Engineer: The target is a DUF4936 domain-containing protein from Burkholderiales: MRELFIYYRAKAGDAEALSAAVLAAQALLQSAWPGLQARLLRRPDSRDEHHTWMETYAFAPHGIDDTLARQIEAQLAAVLAPWIVGPRHCEGFVPCAS

The starting binder is a nanobody: EVQLVESGGGVVQPGGSLRLSCAASGFTSGRGVTYWYRQAAGIERELIASINIEGKQMSVDSVKGRFTISRDNSENTMYLQMNSLRAEDTGLYYCAALATTSERNSTYALYWGQGTLVTVSS

Structure prediction before any mutation:
Amino acid sequence: MRELFIYYRAKAGDAEALSAAVLAAQALLQSAWPGLQARLLRRPDSRDEHHTWMETYAFAPHGIDDTLARQIEAQLAAVLAPWIVGPRHCEGFVPCAS
Amino acid sequence: EVQLVESGGGVVQPGGSLRLSCAASGFTSGRGVTYWYRQAAGIERELIASINIEGKQMSVDSVKGRFTISRDNSENTMYLQMNSLRAEDTGLYYCAALATTSERNSTYALYWGQGTLVTVSS
Repeated sequence: MRELFIYYRAKAGDAEALSAAVLAAQALLQSAWPGLQARLLRRPDSRDEHHTWMETYAFAPHGIDDTLARQIEAQLAAVLAPWIVGPRHCEGFVPCAS
Repeated sequence: EVQLVESGGGVVQPGGSLRLSCAASGFTSGRGVTYWYRQAAGIERELIASINIEGKQMSVDSVKGRFTISRDNSENTMYLQMNSLRAEDTGLYYCAALATTSERNSTYALYWGQGTLVTVSS
């Protein structure tokens, strides 16, 4: 049951614009993949006038396969390109217990 | 009051080119990020390209090298140049803009155009 965690940095001043764009893109993905869970989080503090953001994705019952993972990354990378500083880090995790 | 109007869609043969335009009005200030989405029959909209007011842009792998997004900030207009068109590029093309209508309004919203149809067929 792989879940995806994608994190990156962006200017703190862009926080409201960034969140609006990501939430809209996540909603479109959820329409295309019913049952996809998506969240957007950030650290509460900023460092050097930037925030660290985290997107999380989960999909029941079989988790996120490679095809869905590539679609999520491609769509969100293009949405976020205007704001992000540096790379997007994409990591897969599995739950260890219920 | 924010309006986005697409134009330039049509019917073209495989290997052909089209240039889509998206004219925006009603913006007073904002970050000015614009997007092109497309929707093929039976499929949800998918993002294909983005560009900000400074010209920083990205496109998805399926169109990279064939489609070029650009903008003219003096005309508040965004363009999508589509080259080497393929049958799978057929669909309804939407522009979208992430903007605010006022400097006092810190809330951003995504605004959509009505779409312009592109058909690639021989």

How does it sit?

Analyst: All structures and binding effects here are model predictions, with nothing measured. Numbering runs sequentially along each chain, without an antibody scheme.

The binder covers an alanine-rich helical surface. Its CDR2 meets the target's Ala77 to Ile84 stretch, hydrogen bonding to the backbone. CDR1 reaches target Asp14, Val79, Pro82 and Trp83, while CDR3 lies along target Glu16 to Ala24. Framework residues rest against target Leu28 and Ala78.

Engineer: Is N52T with K56T favourable for binding?

Analyst: Strongly unfavourable, by prediction, so the start remains the parent sequence. Binder Asn52 and Lys56 hydrogen bond to the target backbone at Ala81, Pro82 and Ile84. Threonines may not reach it, but the candidate cannot be placed reliably.

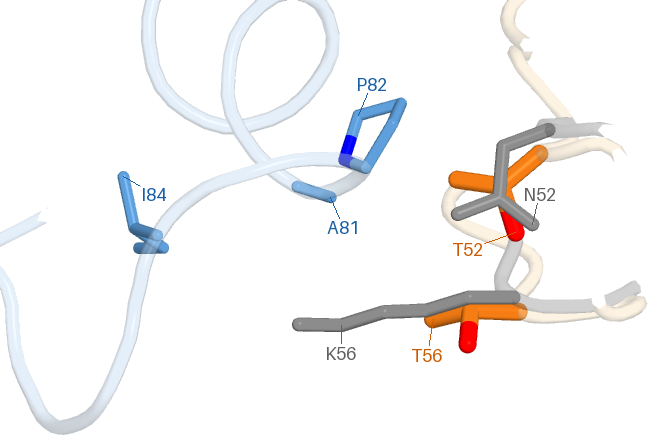
N52T and K56T overlaid on the parent pose, with old side chains gray, new ones orange, and target Ala81, Pro82 and Ile84 blue. Dashes in these pictures mark polar contacts in a single prediction; a bond that most other predictions lack is treated as absent in the text.

Engineer: Would L98T with S106G make the complex more or less stable?

Analyst: More stable, as modelled, and this becomes the parent sequence. Binder Thr98 keeps leucine's contacts with target Ala17, Ala21 and Trp83 but leaves Ala20, while Gly106 gives up a hydrogen bond to target Glu16. Binder Tyr35 gains one to target Trp83, perhaps because the smaller residues let it settle closer.

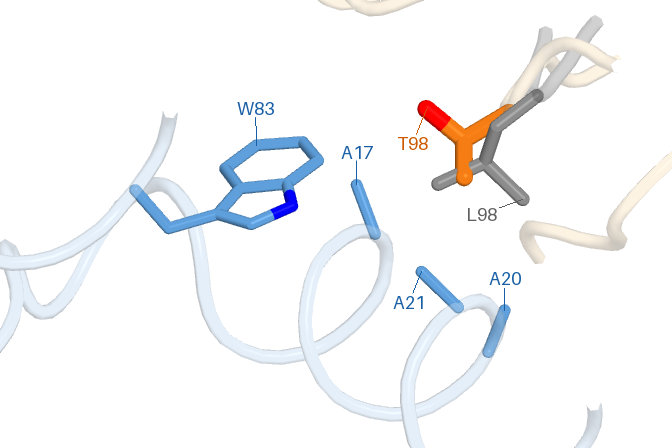
L98T beside target Ala17, Ala20, Ala21 and Trp83.

Engineer: How do N52S and M58A alter recognition?

Analyst: Predicted recognition improves, and both carry forward. Binder Ser52 only grazes target Pro82, losing asparagine's hydrogen bond, and Ala58 keeps target Ala78 but releases Ala81. Binder Leu47 gains packing against target Gln75, although Arg31 loses its salt bridge to target Asp14. Small side chains may fit this flat patch better.

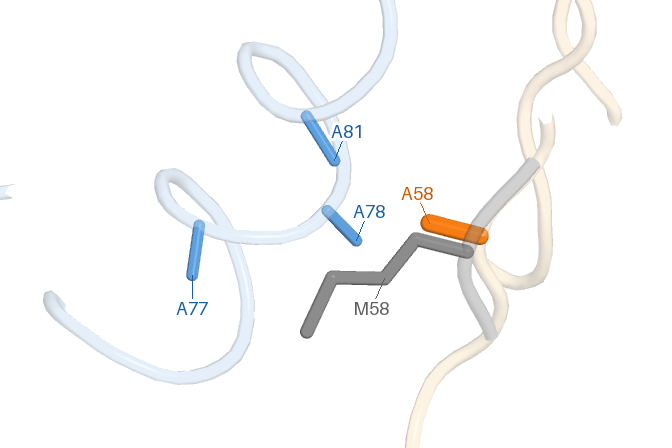
M58A beside target Ala77, Ala78 and Ala81.

Engineer: Is T98L with T107P favourable?

Analyst: It is predicted to be very unfavourable. Binder Leu98 regains target Ala20 and Pro107 loses a glancing contact with target Glu16, but the pose shifts, breaking the bond from binder Tyr35 to target Trp83. Leucine's bulk or proline's rigidity could be responsible.

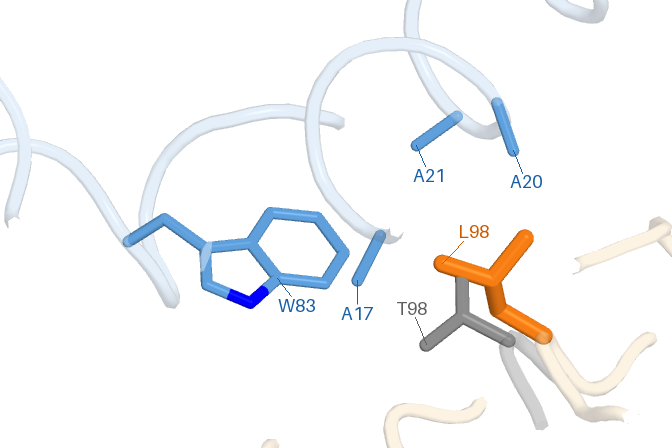
T98L beside target Ala17, Ala20, Ala21 and Trp83.

Engineer: Would V33L with K56T change stability?

Analyst: Computed stability is about equal, so the parent sequence stays. Binder position 33 loses target Pro82 and Trp83, and position 56 loses its backbone hydrogen bonds. New contacts may compensate, including binder Arg31 with target Asp14 and binder Thr34 with target Pro82.

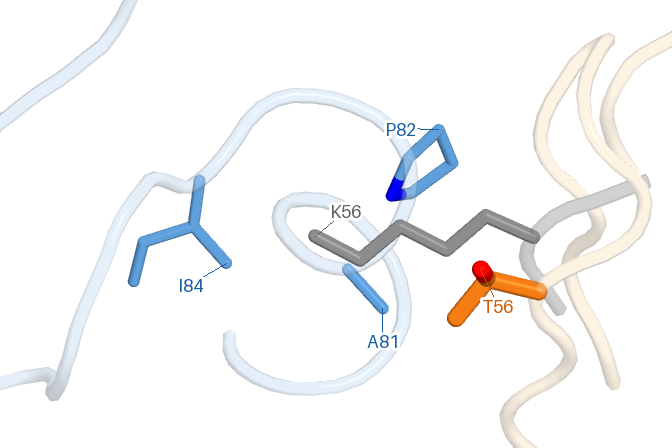
K56T beside target Ala81, Pro82 and Ile84.

Engineer: What do S52W and A58Y do to recognition?

Analyst: It worsens sharply in the prediction, leaving no dependable pose. The binder's small serine and alanine sit by target Pro82 and Ala78, where aromatic rings probably lack room.

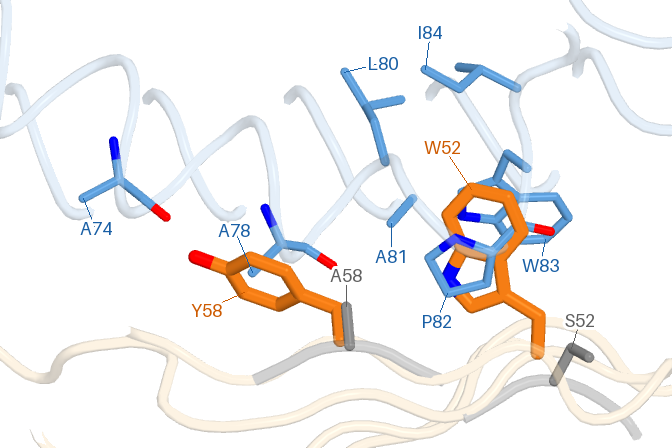
S52W and A58Y overlaid on the parent pose, with target Ala74, Ala78 and Leu80 through Ile84.

Engineer: Does A58W with Y108I favour binding?

Analyst: No, predicted binding is far worse, and the placement is uncertain. Tryptophan may crowd target Ala78, where alanine fits, while isoleucine may not reproduce tyrosine's packing against target Glu16 and Ala17.

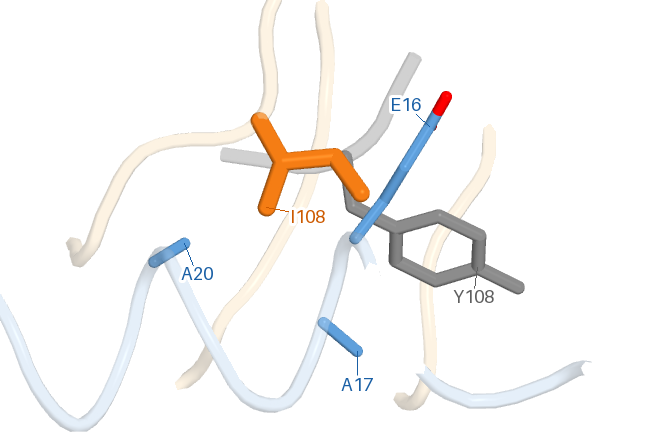
Y108I beside target Glu16, Ala17 and Ala20.

Engineer: Would the complex be more or less stable with A58M and G106Y?

Analyst: Much less stable, the model suggests, with no clear docking. Both add bulk, near target Ala78 and Glu16 respectively. The starting binder docks with Met58, so that residue need not prevent a fit by itself.

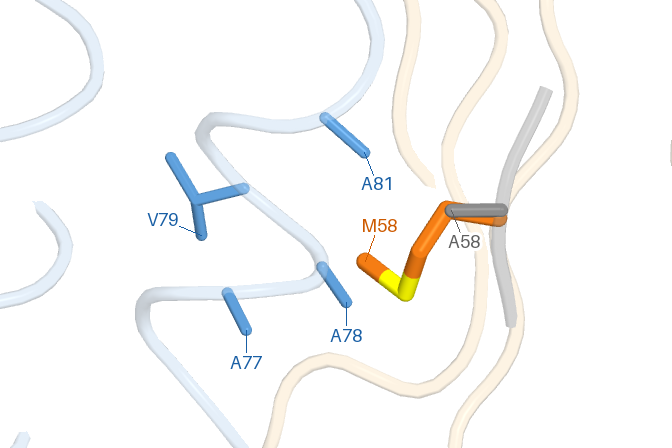
A58M overlaid on the parent pose, with target Ala77, Ala78, Val79 and Ala81.

Engineer: How does recognition respond to R31M with S50G?

Analyst: It is expected to worsen greatly, and no trustworthy pose emerges. Binder Arg31 has no persistent contact in this parent sequence, whereas Ser50 bonds to the backbone of target Ala78 and touches Pro82. Losing that hydroxyl is a plausible cause, though it isn't isolated.

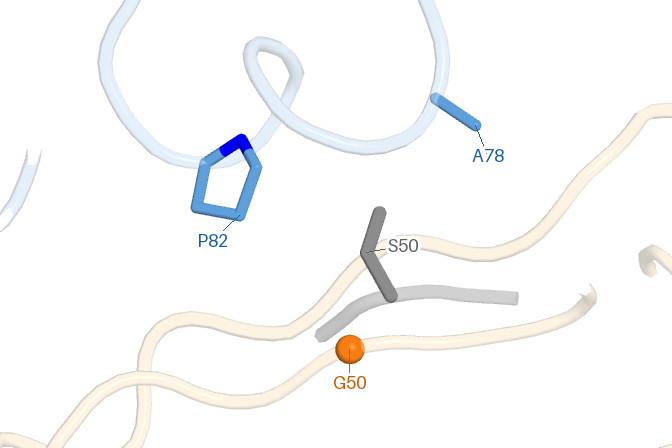
S50G beside target Ala78 and Pro82.

Engineer: Is G106L with Y108P favourable or unfavourable?

Analyst: Neither; it looks neutral in the model and isn't kept. Binder Leu106 loses glycine's faint contact with target Glu16, while Pro108 retains target Glu16 but drops Ala17. The tyrosine ring appears dispensable in this combination.

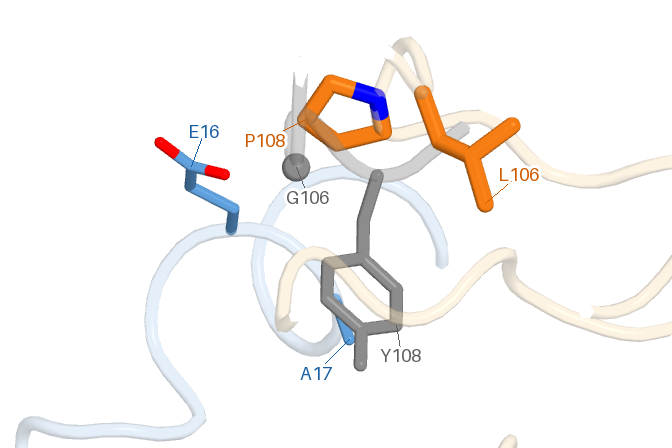
G106L and Y108P beside target Glu16 and Ala17.

Engineer: Would K56F make the complex more or less stable?

Analyst: Less stable, by prediction, and differently docked. Phenylalanine loses lysine's bonds to the backbone of target Ala81 and Ile84 and finds no lasting partner. The neutral candidate containing K56T loses those too, so the ring itself or a lack of compensation may matter.

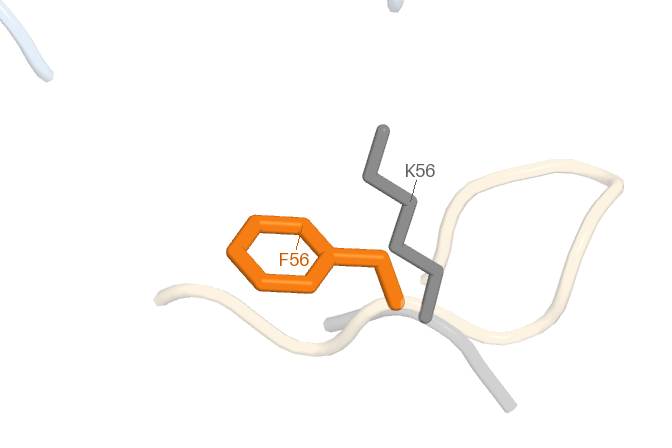
K56F with the parent binder overlaid on the new pose, and no target residue near enough to draw.

Engineer: How do Y35F and Y108R affect recognition?

Analyst: Modelled recognition is far worse, and the pose shifts. Lacking the hydroxyl, binder Phe35 loses hydrogen bonds to target Val79 and Trp83 and lies against Ala20, Ala21 and Ala24. Binder position 108 moves from target Glu16 and Ala17 to Leu23. Either substitution could contribute.

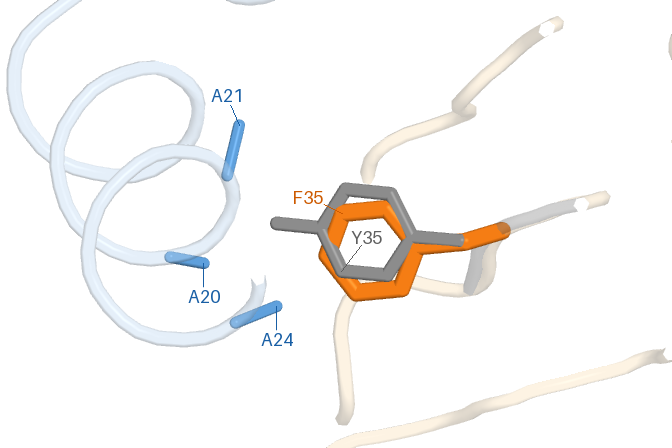
Y35F with the parent binder overlaid on the new pose, beside target Ala20, Ala21 and Ala24.

Engineer: Is S52L with A58M favourable?

Analyst: Highly unfavourable, as computed, with no settled placement. Larger side chains again replace small ones facing target Pro82 and Ala78, supporting the inference that space here is tight.

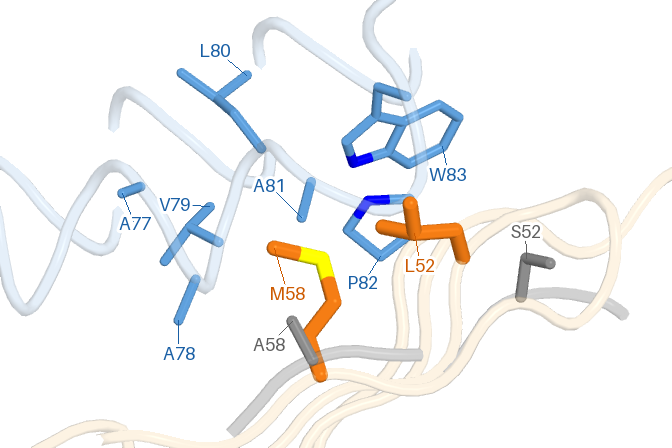
S52L and A58M overlaid on the parent pose, with target Ala77 through Trp83.

Engineer: What happens to stability with Y35V and T107N?

Analyst: Predicted stability falls steeply, and the binder docks differently. Its Val35 touches only target Ala20, without tyrosine's hydrogen bonds, and Asn107 loses a marginal contact with target Glu16. Tyrosine seems the greater loss, though the pairing leaves that unproven.

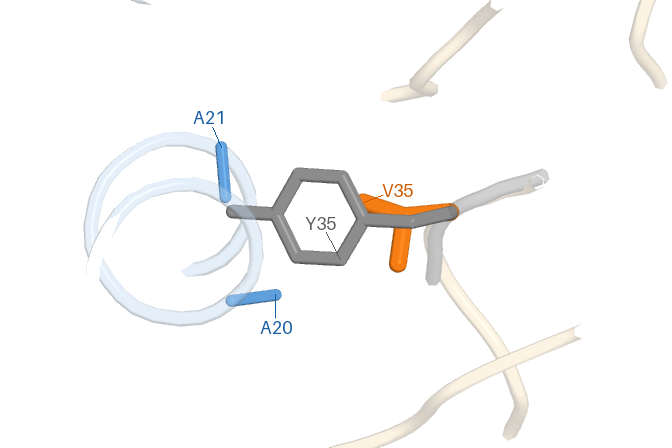
Y35V with the parent binder overlaid on the new pose, beside target Ala20 and Ala21.

Engineer: How do G30S and V33N change recognition?

Analyst: It deteriorates badly in the model, with no credible pose. Binder Gly30 has no regular partner, but Val33 rests against target Pro82 and Trp83. Polar asparagine may suit those rings poorly, or replacing glycine may distort the loop.

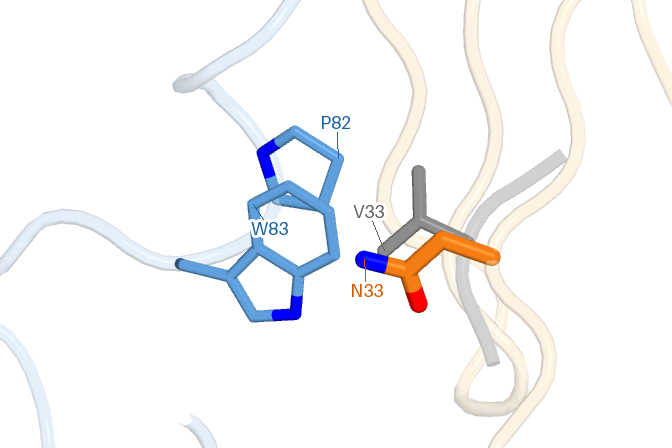
V33N beside target Pro82 and Trp83.

Engineer: Is T98V favourable or unfavourable?

Analyst: Favourable, by prediction, and it joins the parent sequence. Binder Val98 touches target Ala17, Ala21 and Trp83 just as threonine does, and binder Arg31 regains its salt bridge to target Asp14. Swapping a hydroxyl for a methyl preserves the shape and probably suits this nonpolar patch better.

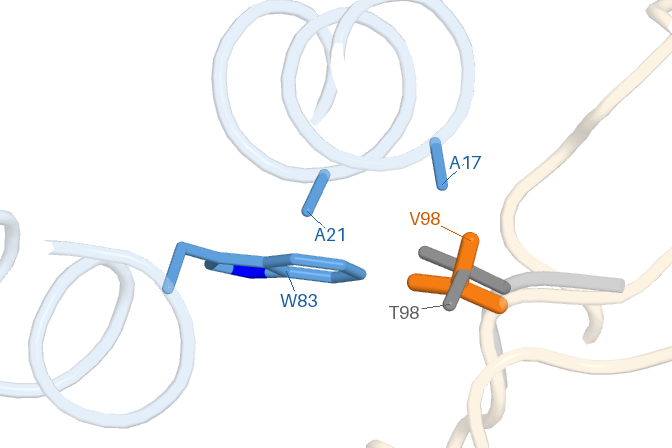
T98V beside target Ala17, Ala21 and Trp83.

Engineer: Would R31Y with S50D leave the complex more or less stable?

Analyst: Far less stable, as predicted, with the pose unresolved. Tyrosine cannot keep arginine's salt bridge to target Asp14. Aspartate probably cannot replace serine as a hydrogen bond donor to the backbone of target Ala78, and may bury a charge.

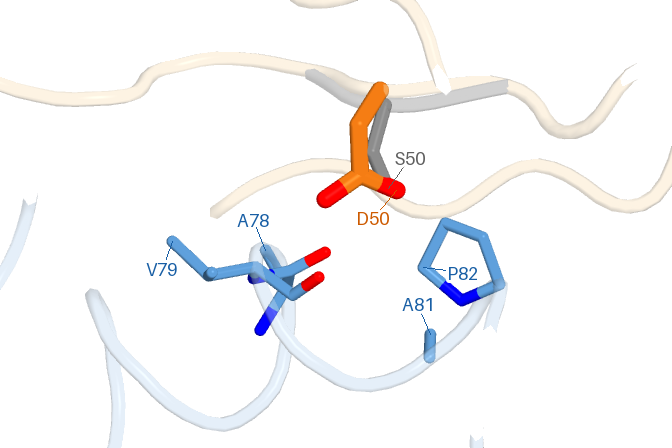
S50D overlaid on the parent pose, with target Ala78, Val79, Ala81 and Pro82.

Engineer: How does T107R alter recognition?

Analyst: Predicted recognition is essentially unchanged, so the parent sequence stays. Binder Thr107 merely brushes target Glu16, and arginine forms no lasting contact despite that nearby negative charge.

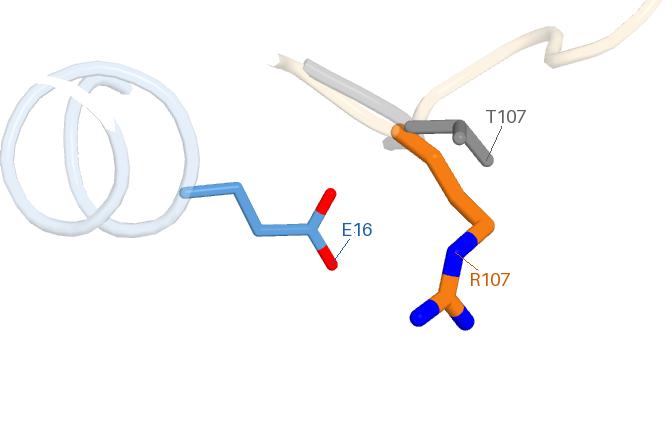
T107R beside target Glu16.

Engineer: Which candidate ranks highest overall?

Analyst: The one carrying N52S, M58A, L98V and S106G relative to the start, with far better predicted binding and a confidently modelled interface: EVQLVESGGGVVQPGGSLRLSCAASGFTSGRGVTYWYRQAAGIERELIASISIEGKQASVDSVKGRFTISRDNSENTMYLQMNSLRAEDTGLYYCAAVATTSERNGTYALYWGQGTLVTVSS

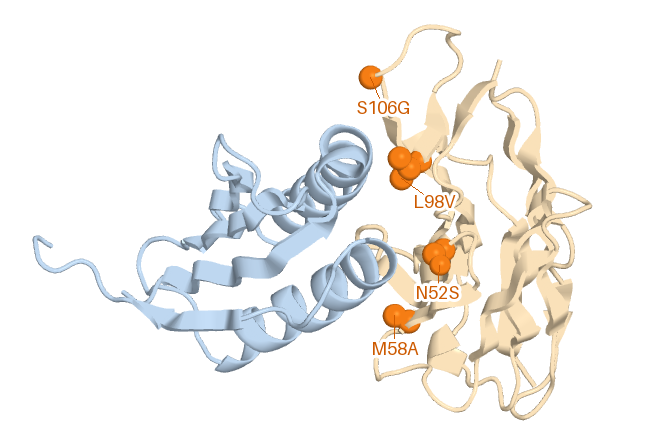
The whole final complex, with the target pale blue, the binder pale orange, and side chains differing from the start as orange spheres.

Engineer: What does this target want from a binder?

Analyst: The predictions favour compact side chains against its alanine-rich helices. On the binder, that means valine at 98, the only improvement isolated by a single substitution, and small residues at 52 and 58.

They also favour keeping the binder's Tyr35 and Ser50 hydroxyls for hydrogen bonding, a nonpolar residue at 33, Arg31 near target Asp14, and Lys56 reaching the target backbone, although threonine there is tolerated alongside V33L. Binder Tyr37, Glu44, Arg45, Leu47, Leu110 and Trp112 supply further packing, but no candidate varies them. Binder positions 106 to 108 accept some changes.

The predictions argue against bulk at binder positions 52 and 58 and phenylalanine at 56, and against giving up the hydroxyls at 35 and 50. Except for K56F, those warnings rest on paired substitutions.